The starting design is a 65-residue minibinder that lays two helices against the bacterial regulatory protein RecX.

Target: MGGRSAKGRGSGRGRKEHDPDEERREAKEYALLLLSYRMRSEAETRERLSRRGYAPDLIAATVLDLSRVGLLDDREFSRGWIRNRLATNPAGRRVIRLELGRKGIDAAIIDEALREIENEYDERALAMRVARKKIGQYGGLDRGIVRRRLVALLARRGFEYGVIEEVVRELLEPEQGG

Starting design: MSDKSFEKIFKEAMEFFIRQMKKLKKKPEKSTDDDDAEEAKFELEENKKNFDRAQKKFKAFKKKQ

Predicted structure:
């Protein structure tokens, strides 16, 4: 029954859904539509194309093309995201790494982005700001309790432990001669 | 050949963003809701930023040639 396979092939060619050039254009235009609203990571773009039903090879080609010309750029995305994140609700490097990792950004790219913006912010200064804002709520509590609560807060916000110790020591240091 | 392929990608992207801008400019005229009109303005501005970003990258690419 060799004739069955030849006729099945001819029948499939007439459908618009199987035109590879049309499908490639559609996937690219959908990716460009997503980008028209905001920058996106490569991982998010892949996920959205997959959810739309495009095949993995087409998704990879689309993302590669847009990445080669810089319209998808996880380094640029990460820097912009970090700046906006810190402006909105300051957090330490540990939390930023976790959140960008959840967005599918390579650890090396995350670390590079954090180094590139290091001169724009100081983790110690951010932690100090967070702690000062909170410490006013601890009036009347024992100094040991306040210390433990500040440490827990800053740890939850992702600050490095050495930074936490410096900030808490400075805030709870008895004022000398004052 | 490879340079012409990249140039085509940039031009198609910029052309798409231009079409998107035309669509977004028509949204405020169809809406009587102030919140919908304000959202359309925000979307238009974001799309324009992406067009400008694509154009800047294209110019930088051509300069490297």
């Amino acid at each position: 029954m060799g004739g069955r396979s030849a006729k099945g092939r001819g029948s499939g060619r007439g459908r618009k859904e199987h035109d590879p050039d049309e499908e490639r254009r559609e996937a690219k235009e959908y990716a460009l539509l997503l980008l028209s609203y905001r920058m996106r990571s490569e991982a998010e773009t892949r996920e959205r194309l997959s959810r739309r039903g495009y095949a993995p090879d087409l998704i990879a080609a689309t993302v590669l093309d847009l990445s080669r010309v810089g319209l998808l750029d996880d380094r640029e995305f990460s820097r912009g995201w970090i700046r906006n994140r810190l402006a909105t609700n300051p957090a330490g490097r540990r939390v930023i790494r976790l959140e960008l990792g959840r967005k599918g950004i390579d650890a090396a790219i995350i670390d590079e982005a954090l180094r590139e913006i290091e001169n724009e912010y100081d983790e110690r200064a951010l932690a100090m700001r967070v702690a000062r804002k909170k410490i006013g709520q601890y009036g009347g509590l024992d100094r040991g309790i306040v210390r433990r609560r500040l440490v827990a807060l800053l740890a939850r916000r992702g600050f490095e432990y050495g930074v936490i110790e410096e900030v808490v020591r400075e805030l709870l240091e008895p004022e000398q001669g004052g | 050949m490879s340079d012409k392929s990249f140039e085509k990608i940039f031009k198609e992207a910029m052309e798409f963003f231009i079409r998107q801008m035309k669509k977004l400019k028509k949204k405020p005229e169809k809406s009587t809701d102030d919140d919908d009109a304000e959202e359309a303005k925000f979307e238009l501005e974001e799309n324009k930023k992406n067009f400008d970003r694509a154009q800047k990258k294209f110019k930088a690419f051509k300069k490297k040639q």

On the binder's first helix, F6, I9 and F10 gather around target V69, while A13, F16 and F17 cover target L32 and Q20 hydrogen-bonds to target Y37. The second helix is more polar: its N47, N50 and R53 bond to the target's backbone, and its R53 and K57 form salt bridges with target E76. All structures here are modelled, and all binding effects are computed from them rather than measured. Each mutant alters the current lead, the best binder so far.

Q: I'm worried I9H/F17V might wreck binding. Should I be?

A: Yes, binding is predicted to worsen greatly. Binder I9 rests on target D65 and V69, and binder F17 on target L32 and S36. The mutant cannot be placed reliably. Adding polarity at one site and removing bulk at the other probably spoils the first helix's hydrophobic face.

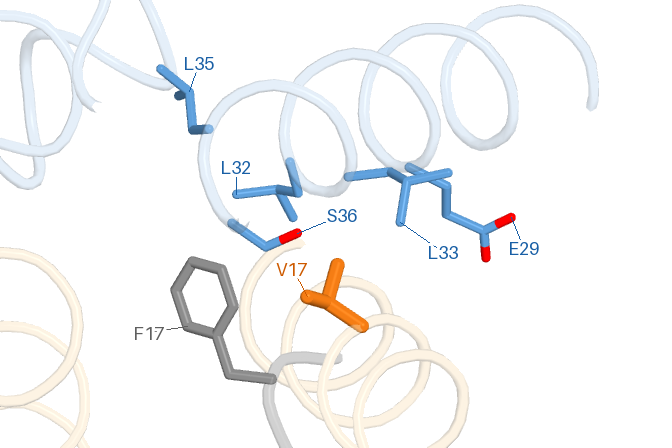
F17V beside target L32, L35 and S36, with the old side chain gray, the new one orange and target residues blue. These views use one predicted model apiece and draw its polar contacts as dashes; the description keeps to bonds found in a majority of the models.

Q: Would A13L/E43D hurt the binder's grip on the target?

A: Yes, it is expected to weaken binding severely. Binder A13 meets target L32, and E43, on the second helix, meets target Y37. No trustworthy pose emerges. Leucine may be too bulky or aspartate too short, and the pair does not tell us which.

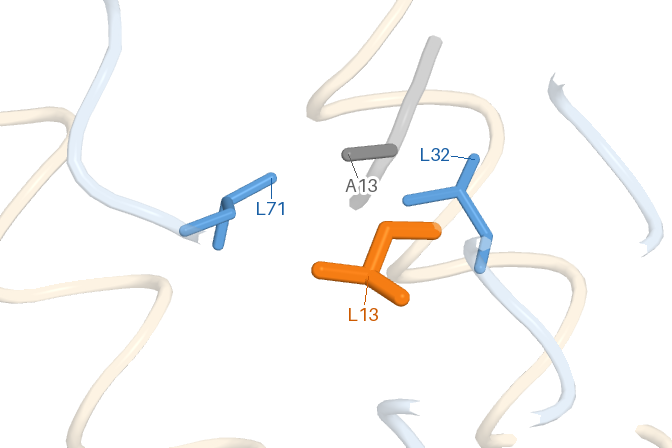
A13L with target L32 and L71.

Q: Is binding lower or higher after Q20G/N50T?

A: Much lower, by prediction. Both substitutions replace hydrogen-bonding amides, Q20 reaching target Y37 and N50 the backbone of target L35. The new contacts are uncertain, but glycine has no side chain to offer and tends to loosen helices, while threonine may not reach the backbone.

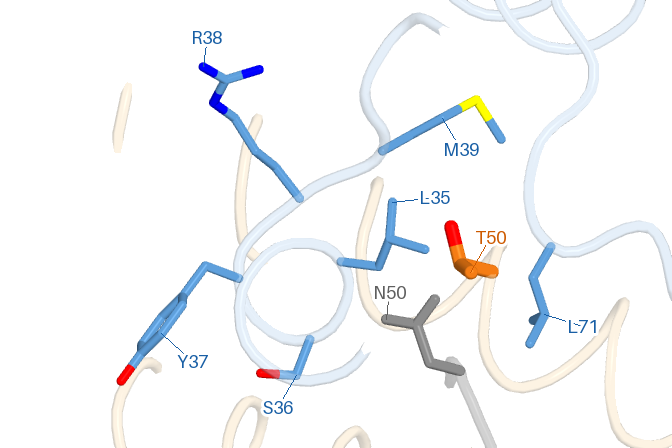
N50T among target L35, S36, Y37 and R38.

Q: Assume R53Y is introduced. Is binding predicted to drop?

A: Yes, it is predicted to drop. Binder R53 bonds to the backbone of target G70 and pairs with target E76. Tyrosine has neither arginine's charge nor its flexibility, which may explain the loss, although the mutant's placement is too doubtful to confirm it.

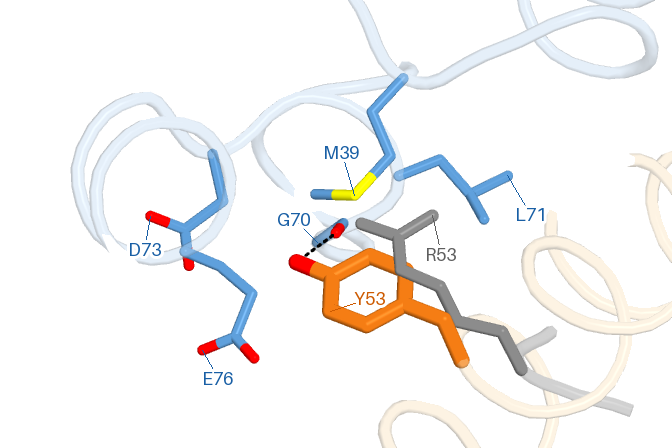
R53Y near target M39, G70 and E76.

Q: Does the Q20A/E43D mutant hold the target more tightly?

A: Seemingly not; its modelled grip loosens. Binder Q20 and E43 approach target Y37 from different helices, and both become shorter. There is no dependable pose, but a reasonable guess is that the target's ring loses support.

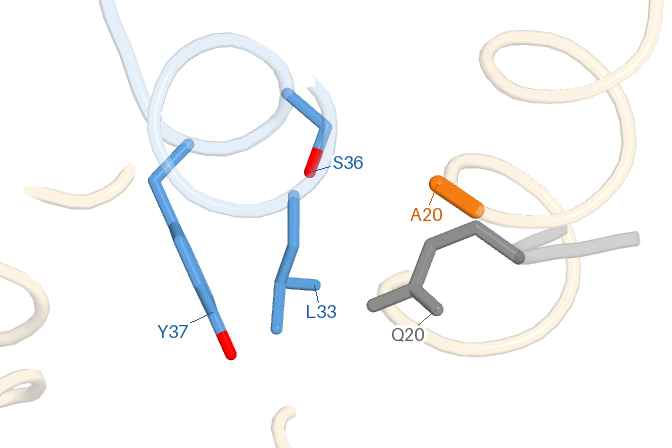
Q20A with target L33, S36 and Y37.

Q: Should I worry that N47S/F61W will wreck binding?

A: No, it is predicted to enhance it, and this mutant becomes the current lead. On the second helix, S47 keeps the backbone-to-backbone hydrogen bond with target S36 and adds a side-chain bond to that same backbone. Binder position 61 makes no lasting target contact with either ring. The serine hydroxyl is the more visible explanation, though neither substitution is tested alone.

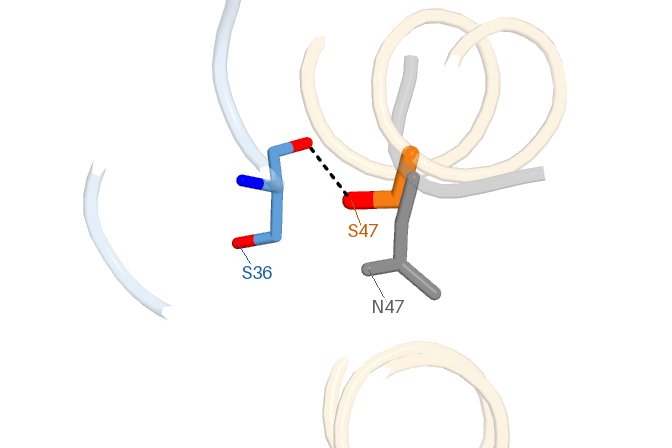
N47S next to target S36.

Q: Would F17Y hurt the binder's grip?

A: No, it is expected to improve it, and F17Y joins the current lead. Binder F17 lies against target L32, L35 and S36. Tyrosine lies against target L32, S36 and L71 and hydrogen-bonds to the backbone of L32, so it seems to add a polar anchor while preserving aromatic packing. Elsewhere, binder Q20 gains a bond to target S36, while binder S47 loses its side-chain bond and binder K57 its salt bridge.

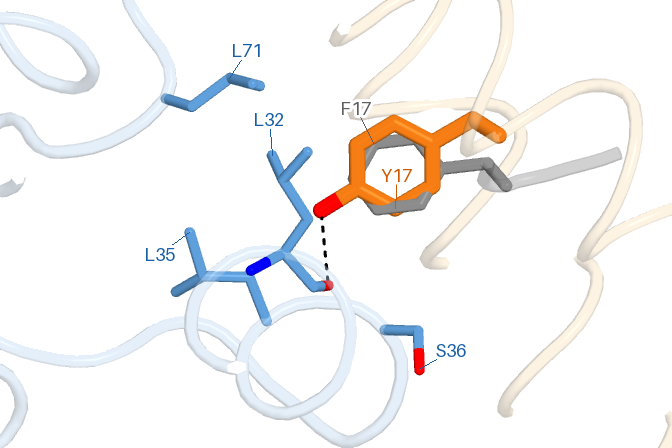
F17Y among target L32, L35, S36 and L71.

Q: Is binding lower or higher after A13K/R53Q?

A: Far lower, the prediction says, with no reliable pose. A long, charged lysine replaces the alanine against hydrophobic target L32, and neutral glutamine cannot keep arginine's salt bridge with target E76. Either could be responsible.

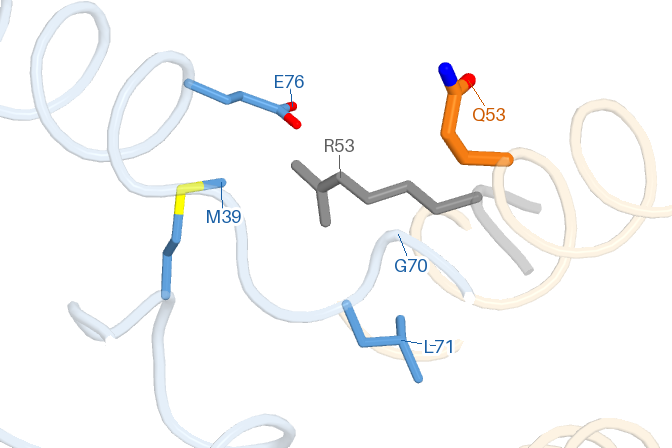
R53Q near target M39, G70 and E76, with the mutant laid onto the earlier design's pose.

Q: Suppose E46K is introduced. Is binding predicted to drop?

A: Yes, a drop is predicted. On the second helix, E46 rests against target R38, whereas lysine contacts target Y37 and bonds to its backbone. Reversing the charge beside an arginine plausibly costs more than the new hydrogen bond returns.

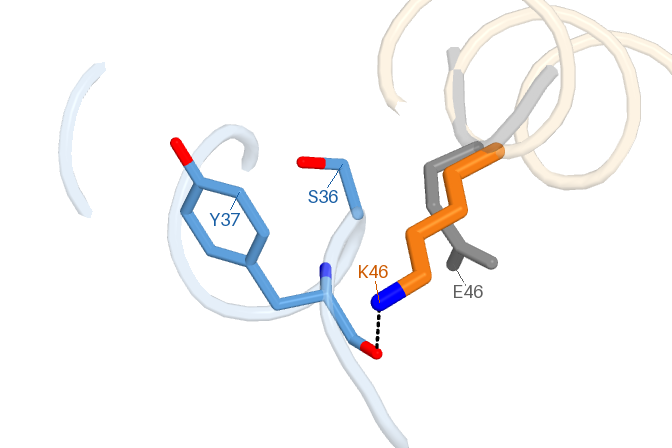
E46K by target S36 and Y37, with the old binder laid onto the new pose.

Q: Does F6Y/S47A hold on more tightly?

A: Seemingly not; its computed grip weakens. Binder Y6 keeps phenylalanine's contact with target R68 and adds target V69, while position 47 only grazes target S36 either way. The local contacts do not explain the decline, though binder Q20 losing its bond to target S36 may contribute.

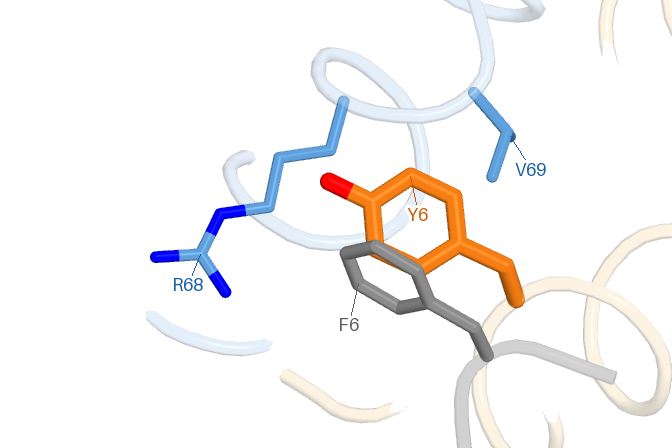
F6Y with target R68 and V69.

Q: I'm worried Q20T/A54F might ruin binding. Should I be?

A: No, predicted binding is about the same, and the current lead stays. Threonine keeps glutamine's hydrogen bond to target S36. On the second helix, A54 only brushes target V69, whereas F54 settles against target L71. That gain may be offset by binder Y17 losing its backbone bond to target L32.

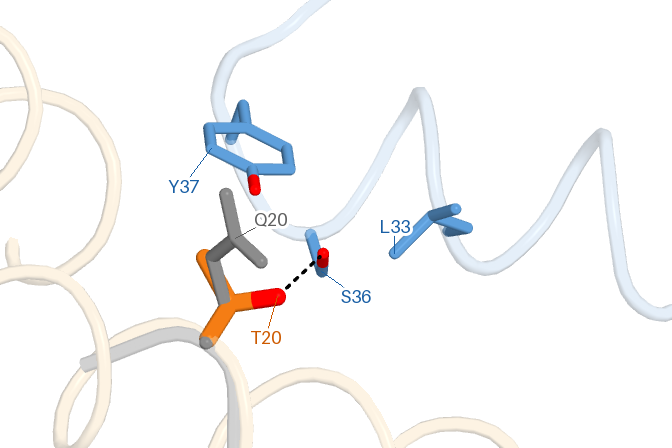
Q20T by target L33, S36 and Y37, with the old binder laid onto the new pose.

Q: Would F16H/E43L hurt the binder's hold?

A: Yes, it is predicted to weaken binding sharply. Binder F16 spans target E29, L32 and L33, and binder E43 touches target Y37. The mutant finds no convincing placement. Polar histidine probably suits the target's leucines poorly, but E43L may share the blame.

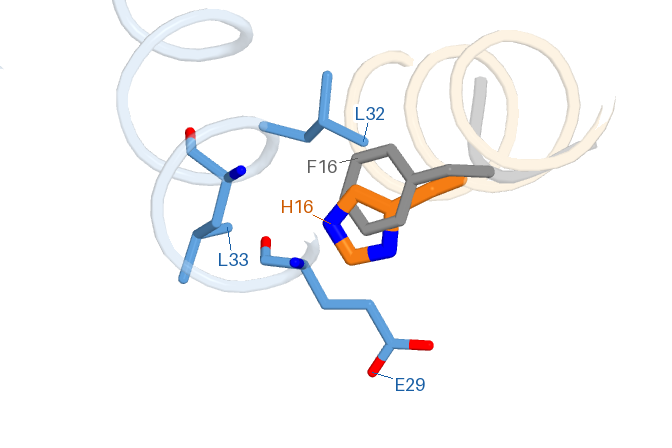
F16H against target E29, L32 and L33.

Q: Is binding lower or higher after S47K/R53M?

A: Much lower, as computed. Binder K47 hydrogen-bonds to target S36, which serine only skims, while M53 trades arginine's salt bridge with target E76 for contact with target L71. Binder Q20 and N50 also lose their bonds to target S36 and L35, respectively. The new contacts apparently cannot replace the old polar network.

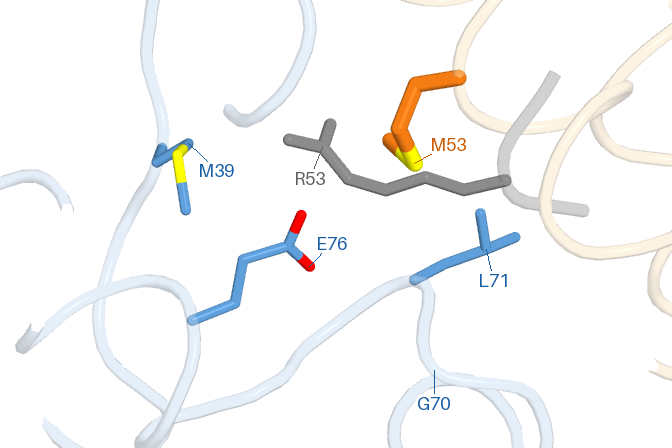
R53M among target M39, G70, L71 and E76.

Q: Assume F16Y is introduced. Is binding predicted to drop?

A: Yes, it is predicted to drop steeply. The ring still meets target L32 and L33 but loses target E29, a small change for so large an effect. Perhaps the hydroxyl gives up water without finding a partner, unlike the one introduced at binder position 17.

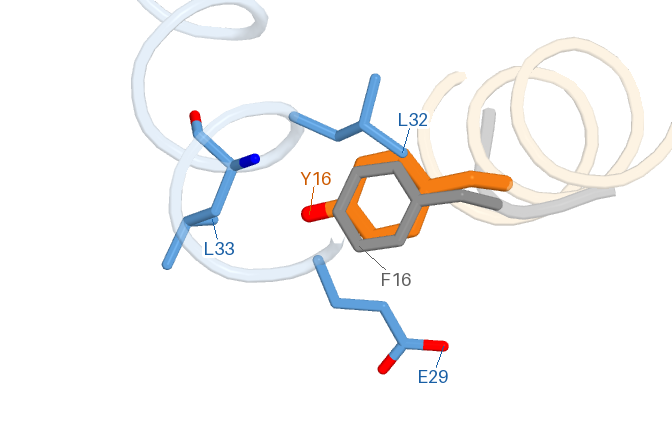
F16Y with target E29, L32 and L33.

Q: Does F16I/F42K hold the target more tightly?

A: Seemingly yes; predicted binding improves, and both substitutions enter the current lead. Binder I16 covers target E29, L32 and L33 as phenylalanine does. On the second helix, F42 scarcely reaches target Y37, and K42 has no persistent contact. Binder F10 gains target L71, and binder Y17 shifts from target L32 to L35, giving up its backbone bond. A smaller hydrophobe may let the helix settle better, but the credit cannot be divided.

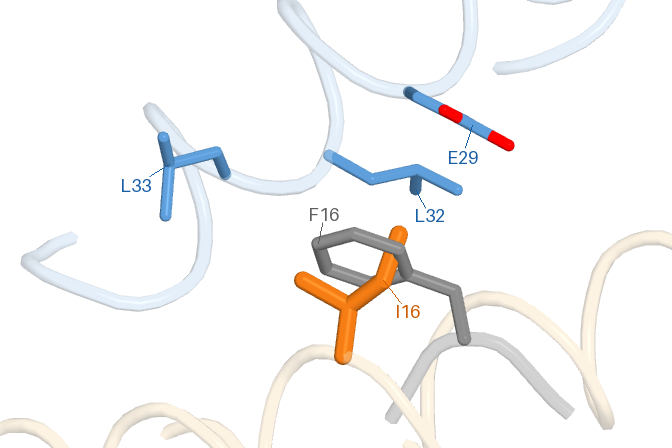
F16I beside target E29, L32 and L33.

Q: Should I worry that I9L/R53K will wreck binding?

A: Yes, it is predicted to become far worse. Binder L9 keeps isoleucine's contact with target V69 and adds target K28, D65 and L66. Binder K53 rests on target M39, as arginine now does. These contacts leave the loss unexplained: touching more residues need not mean fitting better.

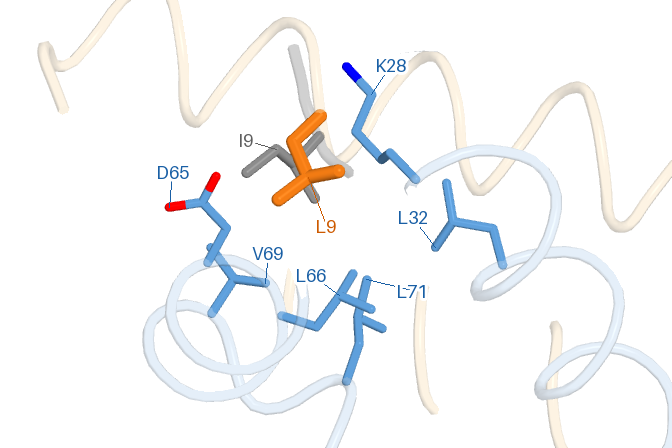
I9L among target K28, D65, L66 and V69.

Q: Would A13V hurt the binder's grip?

A: Yes, it is expected to weaken binding greatly. Valine touches target L32 just as alanine does, but binder F10 loses target L71. The branched side chain probably wedges the surfaces apart, and a lack of room would also fit the mutants carrying leucine or lysine here.

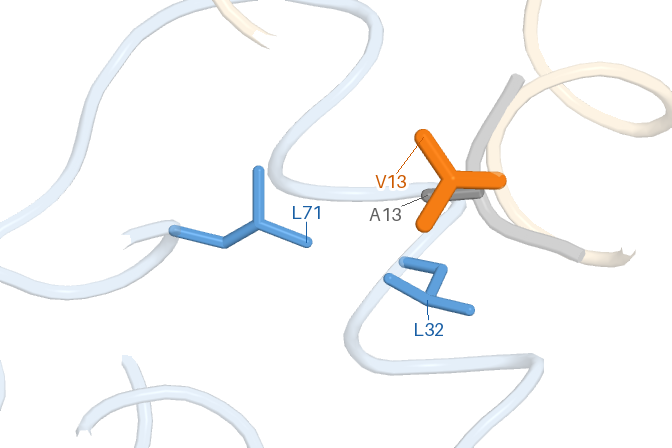
A13V with target L32 and L71.

The best design overall carries F16I/F17Y/F42K/N47S/F61W. Its interface is confidently modelled, and it is predicted to bind far better than the start.

Final design: MSDKSFEKIFKEAMEIYIRQMKKLKKKPEKSTDDDDAEEAKKELEESKKNFDRAQKKFKAWKKKQ

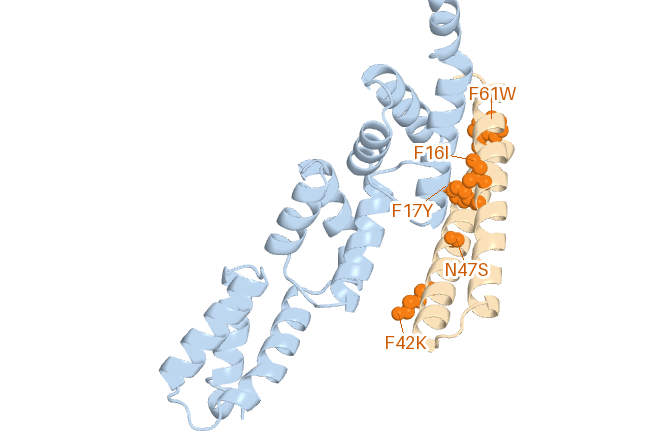
The final complex, with the target pale blue, the binder pale orange and side chains that differ from the start as orange spheres.

The predictions favor a closely fitted hydrophobic first helix. Binder F6, I9 and F10 cover target V69, and a small alanine at 13 faces target L32. Binder position 16 appears to want a nonpolar side chain such as isoleucine against target L32 and L33, whereas 17 prefers tyrosine beside target L35 and S36. Binder position 20 seems to need a hydrogen-bonding group for target S36 or Y37, either glutamine or possibly threonine.

On the second helix, the predictions favor S47 and N50 bonding to the target's backbone around L35 and S36, E46 beside target R38, and R53 and K57 near target M39, G70 and E76. They disfavor enlarging binder A13, placing a polar ring at 16, reversing the charge at 46 or replacing R53. Mutants that alter binder I9 or E43 also fare poorly, though always alongside another substitution, so those warnings are less certain.